# Designing a minibinder for a DUF4281 protein

Our target is a DUF4281 domain-containing protein.

Target sequence: MTHTAAEPVLHSPAGAAPLAPLGPTRGRVFAAMNASTAPIWLAMILAPRSRLTRLLVRRSVPLHAGFSVAYTGLLGAGMVRSRTRPDFRDPDVLRSQLVDGDVFLAAWSHYLTFDLLVGQWIWQDALTSGRTARIALFLTWMAGPAGHGWYLGQRWWGSRS

Starting binder sequence: MALLLLALFGDDDDDDPEYIESMLEFLLFLANDEDDDDPDVEEIMSVLRKFLKNVMGFSDDETDEFVEAFEEAFETSYEEAKQ

The two are predicted to dock like this:
Amino acid sequence: MTHTAAEPVLHSPAGAAPLAPLGPTRGRVFAAMNASTAPIWLAMILAPRSRLTRLLVRRSVPLHAGFSVAYTGLLGAGMVRSRTRPDFRDPDVLRSQLVDGDVFLAAWSHYLTFDLLVGQWIWQDALTSGRTARIALFLTWMAGPAGHGWYLGQRWWGSRS
Amino acid sequence: MALLLLALFGDDDDDDPEYIESMLEFLLFLANDEDDDDPDVEEIMSVLRKFLKNVMGFSDDETDEFVEAFEEAFETSYEEAKQ
Repeated sequence: MTHTAAEPVLHSPAGAAPLAPLGPTRGRVFAAMNASTAPIWLAMILAPRSRLTRLLVRRSVPLHAGFSVAYTGLLGAGMVRSRTRPDFRDPDVLRSQLVDGDVFLAAWSHYLTFDLLVGQWIWQDALTSGRTARIALFLTWMAGPAGHGWYLGQRWWGSRS
Repeated sequence: MALLLLALFGDDDDDDPEYIESMLEFLLFLANDEDDDDPDVEEIMSVLRKFLKNVMGFSDDETDEFVEAFEEAFETSYEEAKQ
């Protein structure tokens, strides 16, 4: 075949080629994972001192355990289907593996459960210190490390007095 | 906050305007001094409904069920904390 591969990949958004849709089943899993964490986040942000919030945080252990099972199952399924191994020395291999829907959902579940754990720490620390953490919690929910860093900055300023 | 602003300014896609408006409204609500003594619960639940539907993708039924339960808990918790 001559030059059917248009090589100017440098200017073609090679990574911008539309991905195949995730599909209805994986889309429902994605929505369920997002919805499952929302009550705890909103309670911590909007009603941090409520008994409901304390109950939700205390009873979140089964939710985190469920995410652990989901992560392990999704990652395993994606790795078996792809028949490839992660290569931690090669970021292009790792990036390419995230195209798989199950590997993506595993990574997403990882974000959800760990960001929530960080948020729960922020929530508890703010209650103990009498600090307001609404913005930090929202940022942690939406962006993870940015919210954690914002809260560490709040603690630092508060400790200077 | 700067990160969220950069994300909003960098969206030159054909984004759903309700998504962006609902995200901004929720963020601005959180940034206001909402620790005042007299919260407007109807406003809070209205902002929350828009966020759940337009940002989180909840159905109307899921939103109604969530907001009804959360509103009761929120009012009870706020009155207890105000004491």

Every structure here is predicted, and every verdict on binding is computed from those structures rather than measured.

## The binder's helical body

We begin with two substitutions in the binder, E34→G in a loop and M56→G in helix 3. Predicted binding is weaker. Glycine removes a side chain and loosens the backbone, but neither this design nor the starting one can be placed reliably on the target, so we have no contacts to explain the loss. The parent sequence, our best so far, stays unchanged.

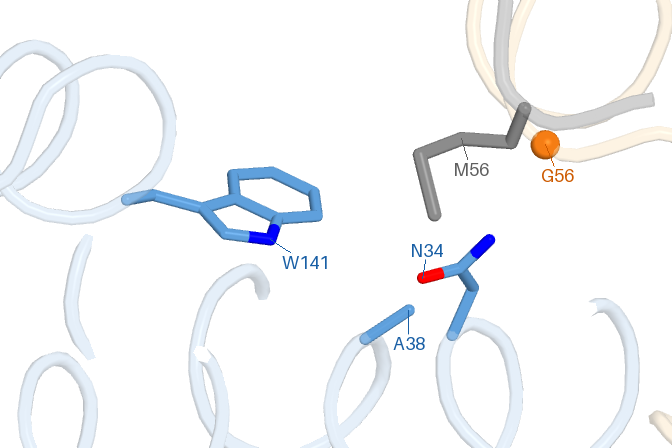
Binder M56→G near target N34, A38 and W141, with the old side chain gray, the new one orange and target residues blue. The close-ups each come from a single predicted structure, whose polar contacts are dashed; some don't hold up in repeat predictions, and the text doesn't count them.

Next comes F66→L in the binder's helix 4, which is predicted to be harmless. An aromatic ring gives way to a smaller hydrophobic group, and the binder's placement remains uncertain. With nothing gained, we keep phenylalanine.

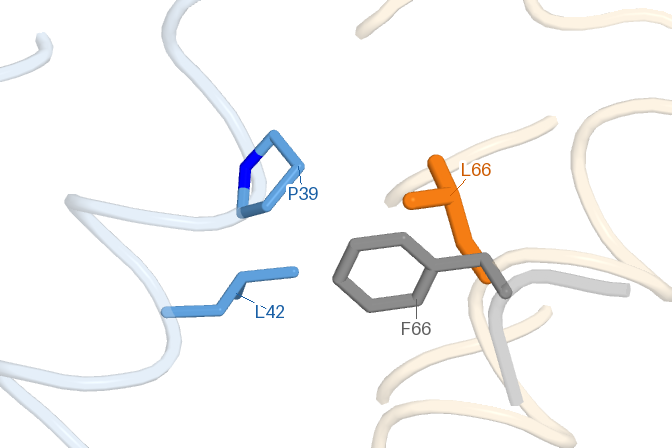
Binder F66→L beside target P39 and L42.

Now we pair L48→F with M56→Y, both in the binder's helix 3. Together they are predicted to weaken binding. Each adds a bulky ring, but this design cannot separate their effects and offers no dependable contacts.

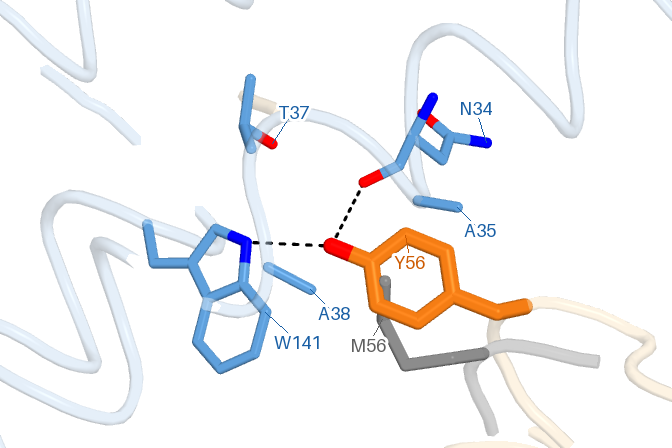
Binder M56→Y with target N34, A35, T37, A38 and W141.

What about F26→Y, in the binder's helix 2? It is predicted to be harmful. Tyrosine adds only a hydroxyl, which can be costly if buried without a partner, though with no settled binding geometry that remains a guess.

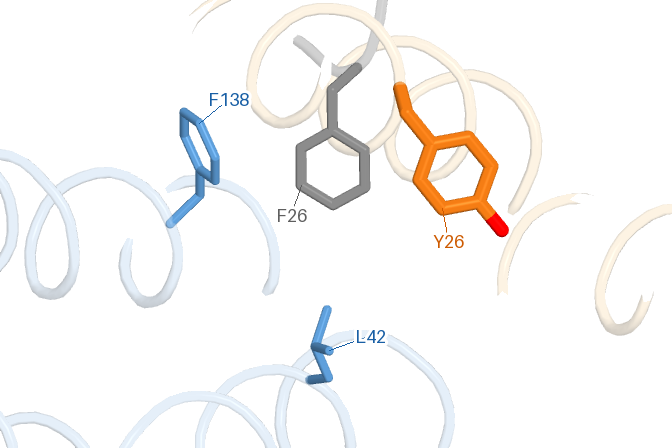
Binder F26→Y next to target L42 and F138.

Back in helix 3, we take M56→Y alone, and predicted binding is about the same. The binder appears to tolerate a ring in place of this flexible methionine, but it still has no definite seat on the target. M56 stays.

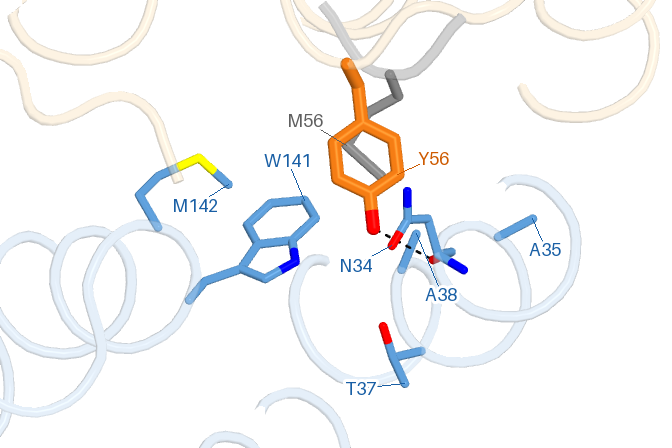
Binder M56→Y among target residues including N34, A38, W141 and M142.

Then we take L48→F alone, and predicted binding is weaker. Since M56→Y makes little difference by itself, L48→F probably accounts for the loss when they are paired. Perhaps the ring fits poorly at this point in helix 3, although no trustworthy contacts confirm it. Our parent sequence is still the starting one.

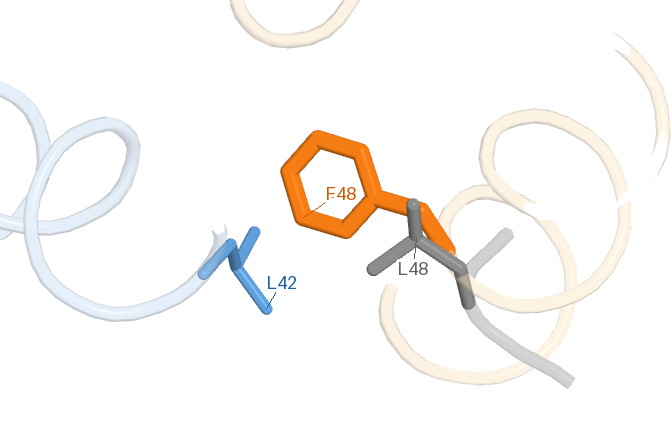
Binder L48→F beside target L42.

## The binder's N-terminal end

The next design combines M1→P, at the binder's very tip, with E18→K in helix 2. Predicted binding is stronger, and for the first time we have a complex reliable enough to read. Binder P1 rests against target W108 and Y111, while binder K18 makes no lasting contact with the target.

Proline's ring often sits well against aromatic faces, which makes it a tempting explanation. But reversing the charge at position 18 could influence the binder's own fold, so we cannot credit either alone. Both enter the parent sequence.

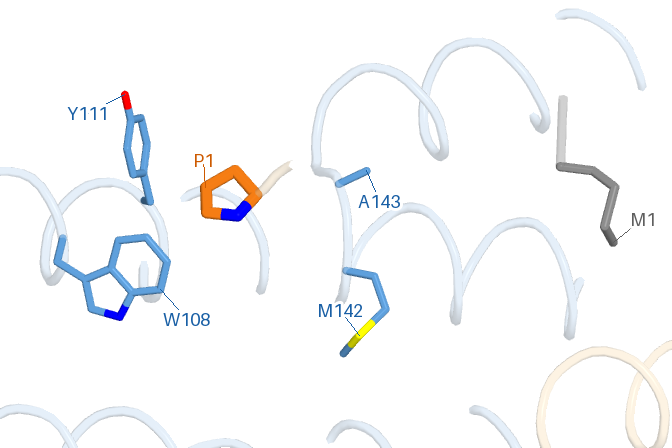
Binder M1→P near target W108, Y111, M142 and A143, with the old binder laid onto the new pose.

Close by, in the binder's helix 1, L3→Y is predicted to strengthen binding. The leucine has no consistent partner on the target. Tyrosine lies against target N34, W108 and M142 and hydrogen-bonds to N34, while its backbone forms a hydrogen bond with the backbone of M142. A large ring with a polar tip plausibly suits this partly hydrophobic, partly polar patch. We carry Y3 forward.

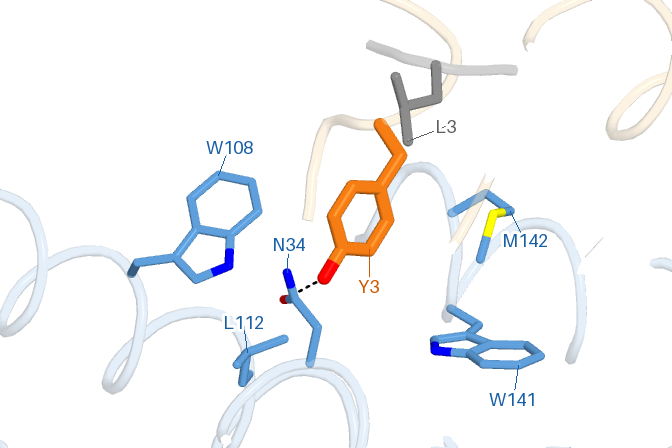
Binder L3→Y with target N34, W108, L112, W141 and M142.

## The binder's fourth helix

Moving to helix 4, we try E62→V. Predicted binding is far weaker. Binder E62 has no regular contact with the target, yet with valine there the complex can no longer be modelled with confidence. The contacts do not explain this. Valine removes a charge and is less suited to helices, so an indirect effect on the binder is possible. We keep glutamate.

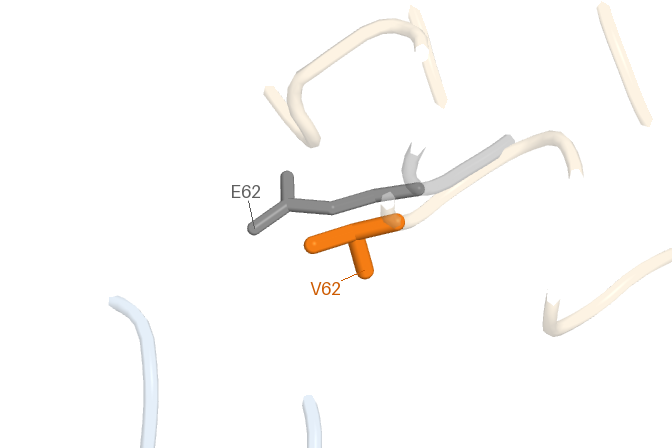
Binder E62→V, with no target residue close enough to be drawn.

Further along that helix, one design makes F70→A, T76→S and S77→A together. The combination is predicted to be very harmful, and the binder's placement becomes uncertain. In the parent sequence, binder F70 presses against target L42 and L46, binder S77 grazes target S50, and binder T76 has no stable target contact. Stripping the ring from those leucines is the likeliest cause, though the design does not isolate it. None of the three is retained.

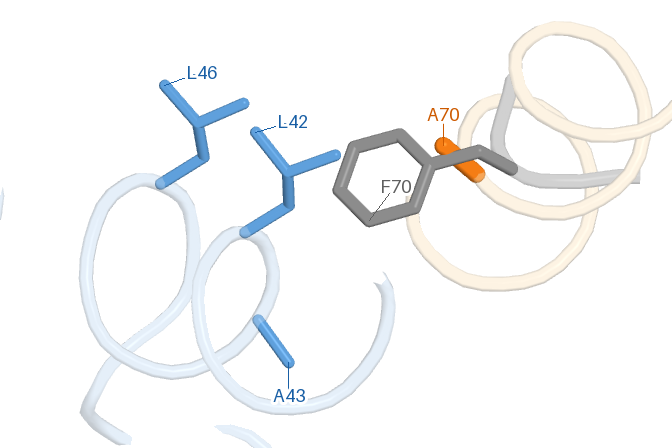
Binder F70→A near target L42, A43 and L46, with the variant laid onto the earlier design's pose.

With T76→H alone, also in helix 4, predicted binding is essentially unchanged. Neither threonine nor histidine engages the target consistently, which may be why the binder accepts the swap. The parent sequence keeps T76.

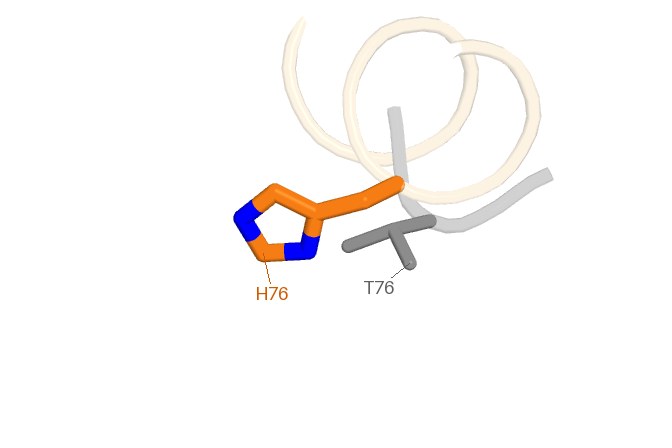
Binder T76→H, with no target residue near enough to show.

## Around the binder's second helix and the adjoining loop

Now consider M23→F and D33→N in helix 2, together with F74→I in helix 4. This set is predicted to be helpful. Binder F23 covers target F138 and M142, as the methionine does, and binder N33 preserves the aspartate's backbone hydrogen bond to target R134. Where binder F74 only brushes target L46, isoleucine settles against target A47.

Other contacts shift too. Binder F29 reaches target L46, and binder E34 gains hydrogen bonds to the backbone of target R134 and I135, while binder M56 leaves target N34. Closer hydrophobic fit and a better anchored loop could both contribute, but we cannot divide the credit. All three substitutions join the parent sequence.

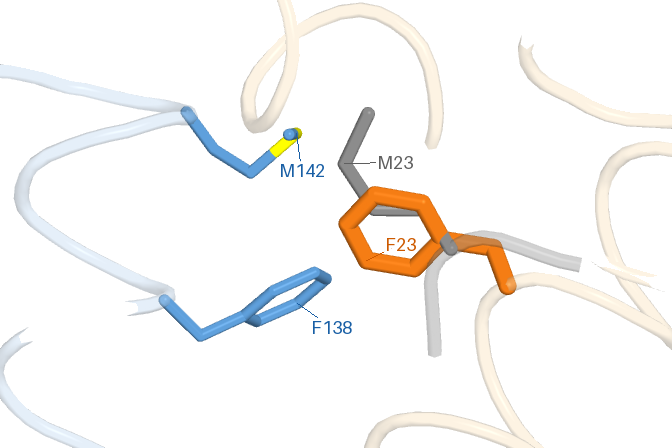
Binder M23→F beside target F138 and M142.

Next we combine A31→L in helix 2 with E34→T in the following loop. Here predicted binding is weaker. Leucine makes fuller contact with target I135 than alanine does. Binder E34, however, lies along target R134 and I135, hydrogen-bonds to their backbone, and uses its own backbone to bond with target T132. Threonine offers only a backbone hydrogen bond to target R134.

The salt bridge from binder D37 to target R49 also disappears, as does the packing of binder F29 and I74 against target L46 and A47, although binder M56 regains target N34. Threonine may be too short to replace glutamate as an anchor, but the leucine could share the blame. We keep neither.

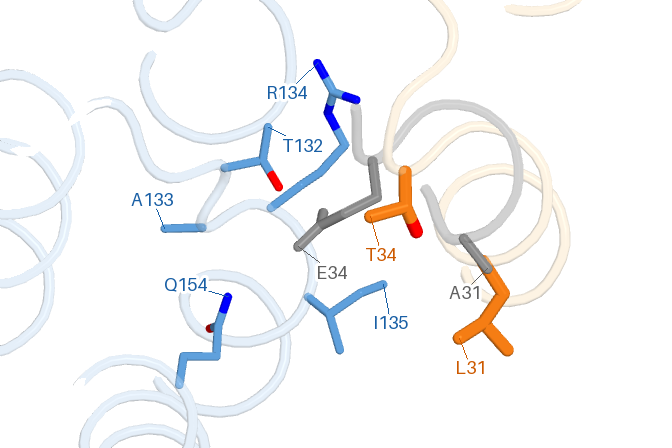
Binder E34→T and A31→L with target T132, A133, R134, I135 and Q154.

## Hydrophobic contacts along the binder's helices

In helix 4, A73→I is predicted to strengthen binding. Both side chains touch target L52, and isoleucine presumably offers that leucine more hydrophobic surface. Meanwhile binder I74 gains contact with target L46, and binder D37 with target R49.

There are losses as well: binder F29 leaves target L46, binder F70 leaves target L52, and binder S77 gives up its hydrogen bond to the backbone of target L52. The benefit may therefore reflect a wider resettling of the helix. I73 goes into the parent sequence.

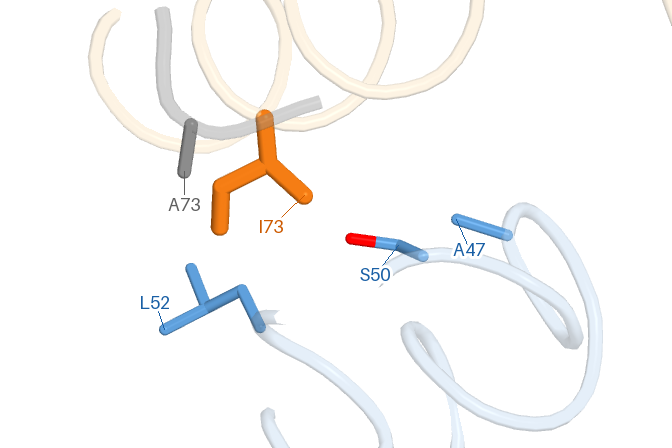
Binder A73→I near target A47, S50 and L52.

Returning to helix 2, we make A31→V, which is predicted to be harmless. Valine turns a glancing touch on target I135 into real packing, and the backbone of binder I73 gains a hydrogen bond to target S50. These extra contacts bring no clear advantage, so A31 stays. This tolerance points toward E34→T as the trouble in the earlier pair, although valine is smaller than leucine and cannot settle the question.

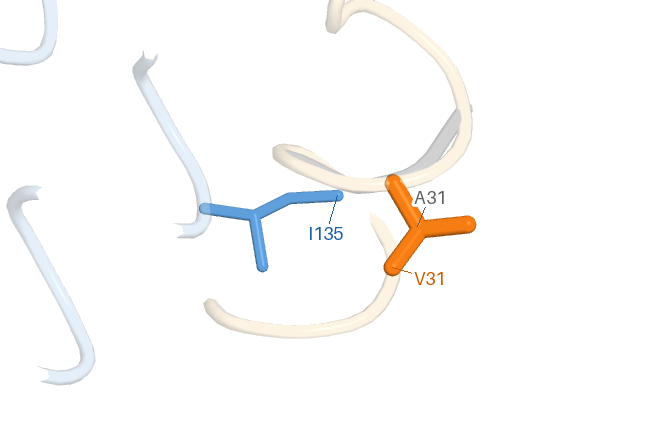
Binder A31→V next to target I135.

Another design joins L4→A in helix 1 with E62→V and F66→L in helix 4. Predicted binding comes out weaker. Binder A4 sits against target M142, which L4 only skims, and binder position 62 still has no lasting target contact. Binder F66 leans on target P39 and L42, whereas leucine scarcely reaches P39.

Elsewhere, binder D37 loses its salt bridge and packing with target R49, binder F70 trades target L46 for P39, and binder F58 picks up target N34 and A38. E62→V is a suspect, given its earlier result, though this time the complex remains well defined. F66→L was neutral only in a binder with no reliable placement, so it may matter here too. The parent sequence stands.

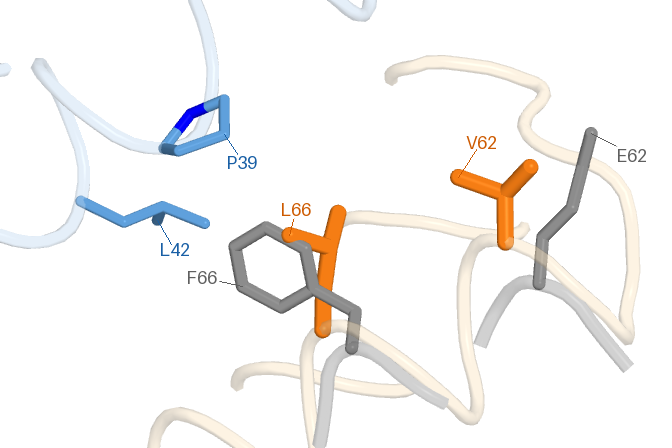
Binder F66→L and E62→V, with target P39 and L42.

## The interface as a whole

The best design carries M1→P, L3→Y, E18→K, M23→F, D33→N, A73→I and F74→I. Its predicted binding is far stronger than that of the starting design, and its interface is modelled with moderate confidence.

Final binder sequence: PAYLLLALFGDDDDDDPKYIESFLEFLLFLANNEDDDDPDVEEIMSVLRKFLKNVMGFSDDETDEFVEAFEEIIETSYEEAKQ

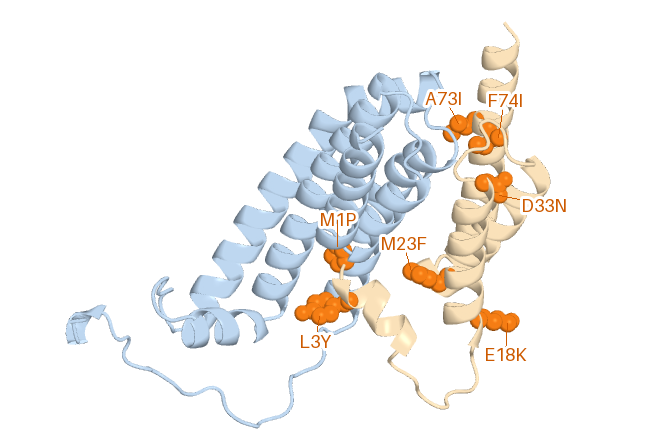
The whole final complex, with the target pale blue, the binder pale orange and side chains that differ from the start as orange spheres.

So what does this target want? The predictions favor a broad hydrophobic face. Binder F23, F26, L27, L30 and F51 gather around target F138, with F51 and M56 reaching target W141. Binder F26, I44, L48, F66, F70 and I74 cover the patch formed by target L42 and L46, and isoleucine is preferred to alanine at binder position 73, against target L52.

At the binder's tip, the predictions favor rings, with P1 and Y3 both meeting target W108. The tyrosine's earlier hydrogen bonds are absent from the final model, so packing looks like its more durable role. In the loop after helix 2, acidic side chains appear to suit the target: binder E34 bonds to the backbone of target R134 and I135, and binder D37 pairs with target R49.

As for what to avoid in the binder, the predictions argue against valine at position 62, even though it makes no steady target contact, and against the combinations that shorten F70 or E34. They also disfavor tyrosine at 26 and phenylalanine at 48, at least in the starting sequence. They favor keeping the hydrophobic face filled with side chains that fit, and the acidic loop anchored beside it.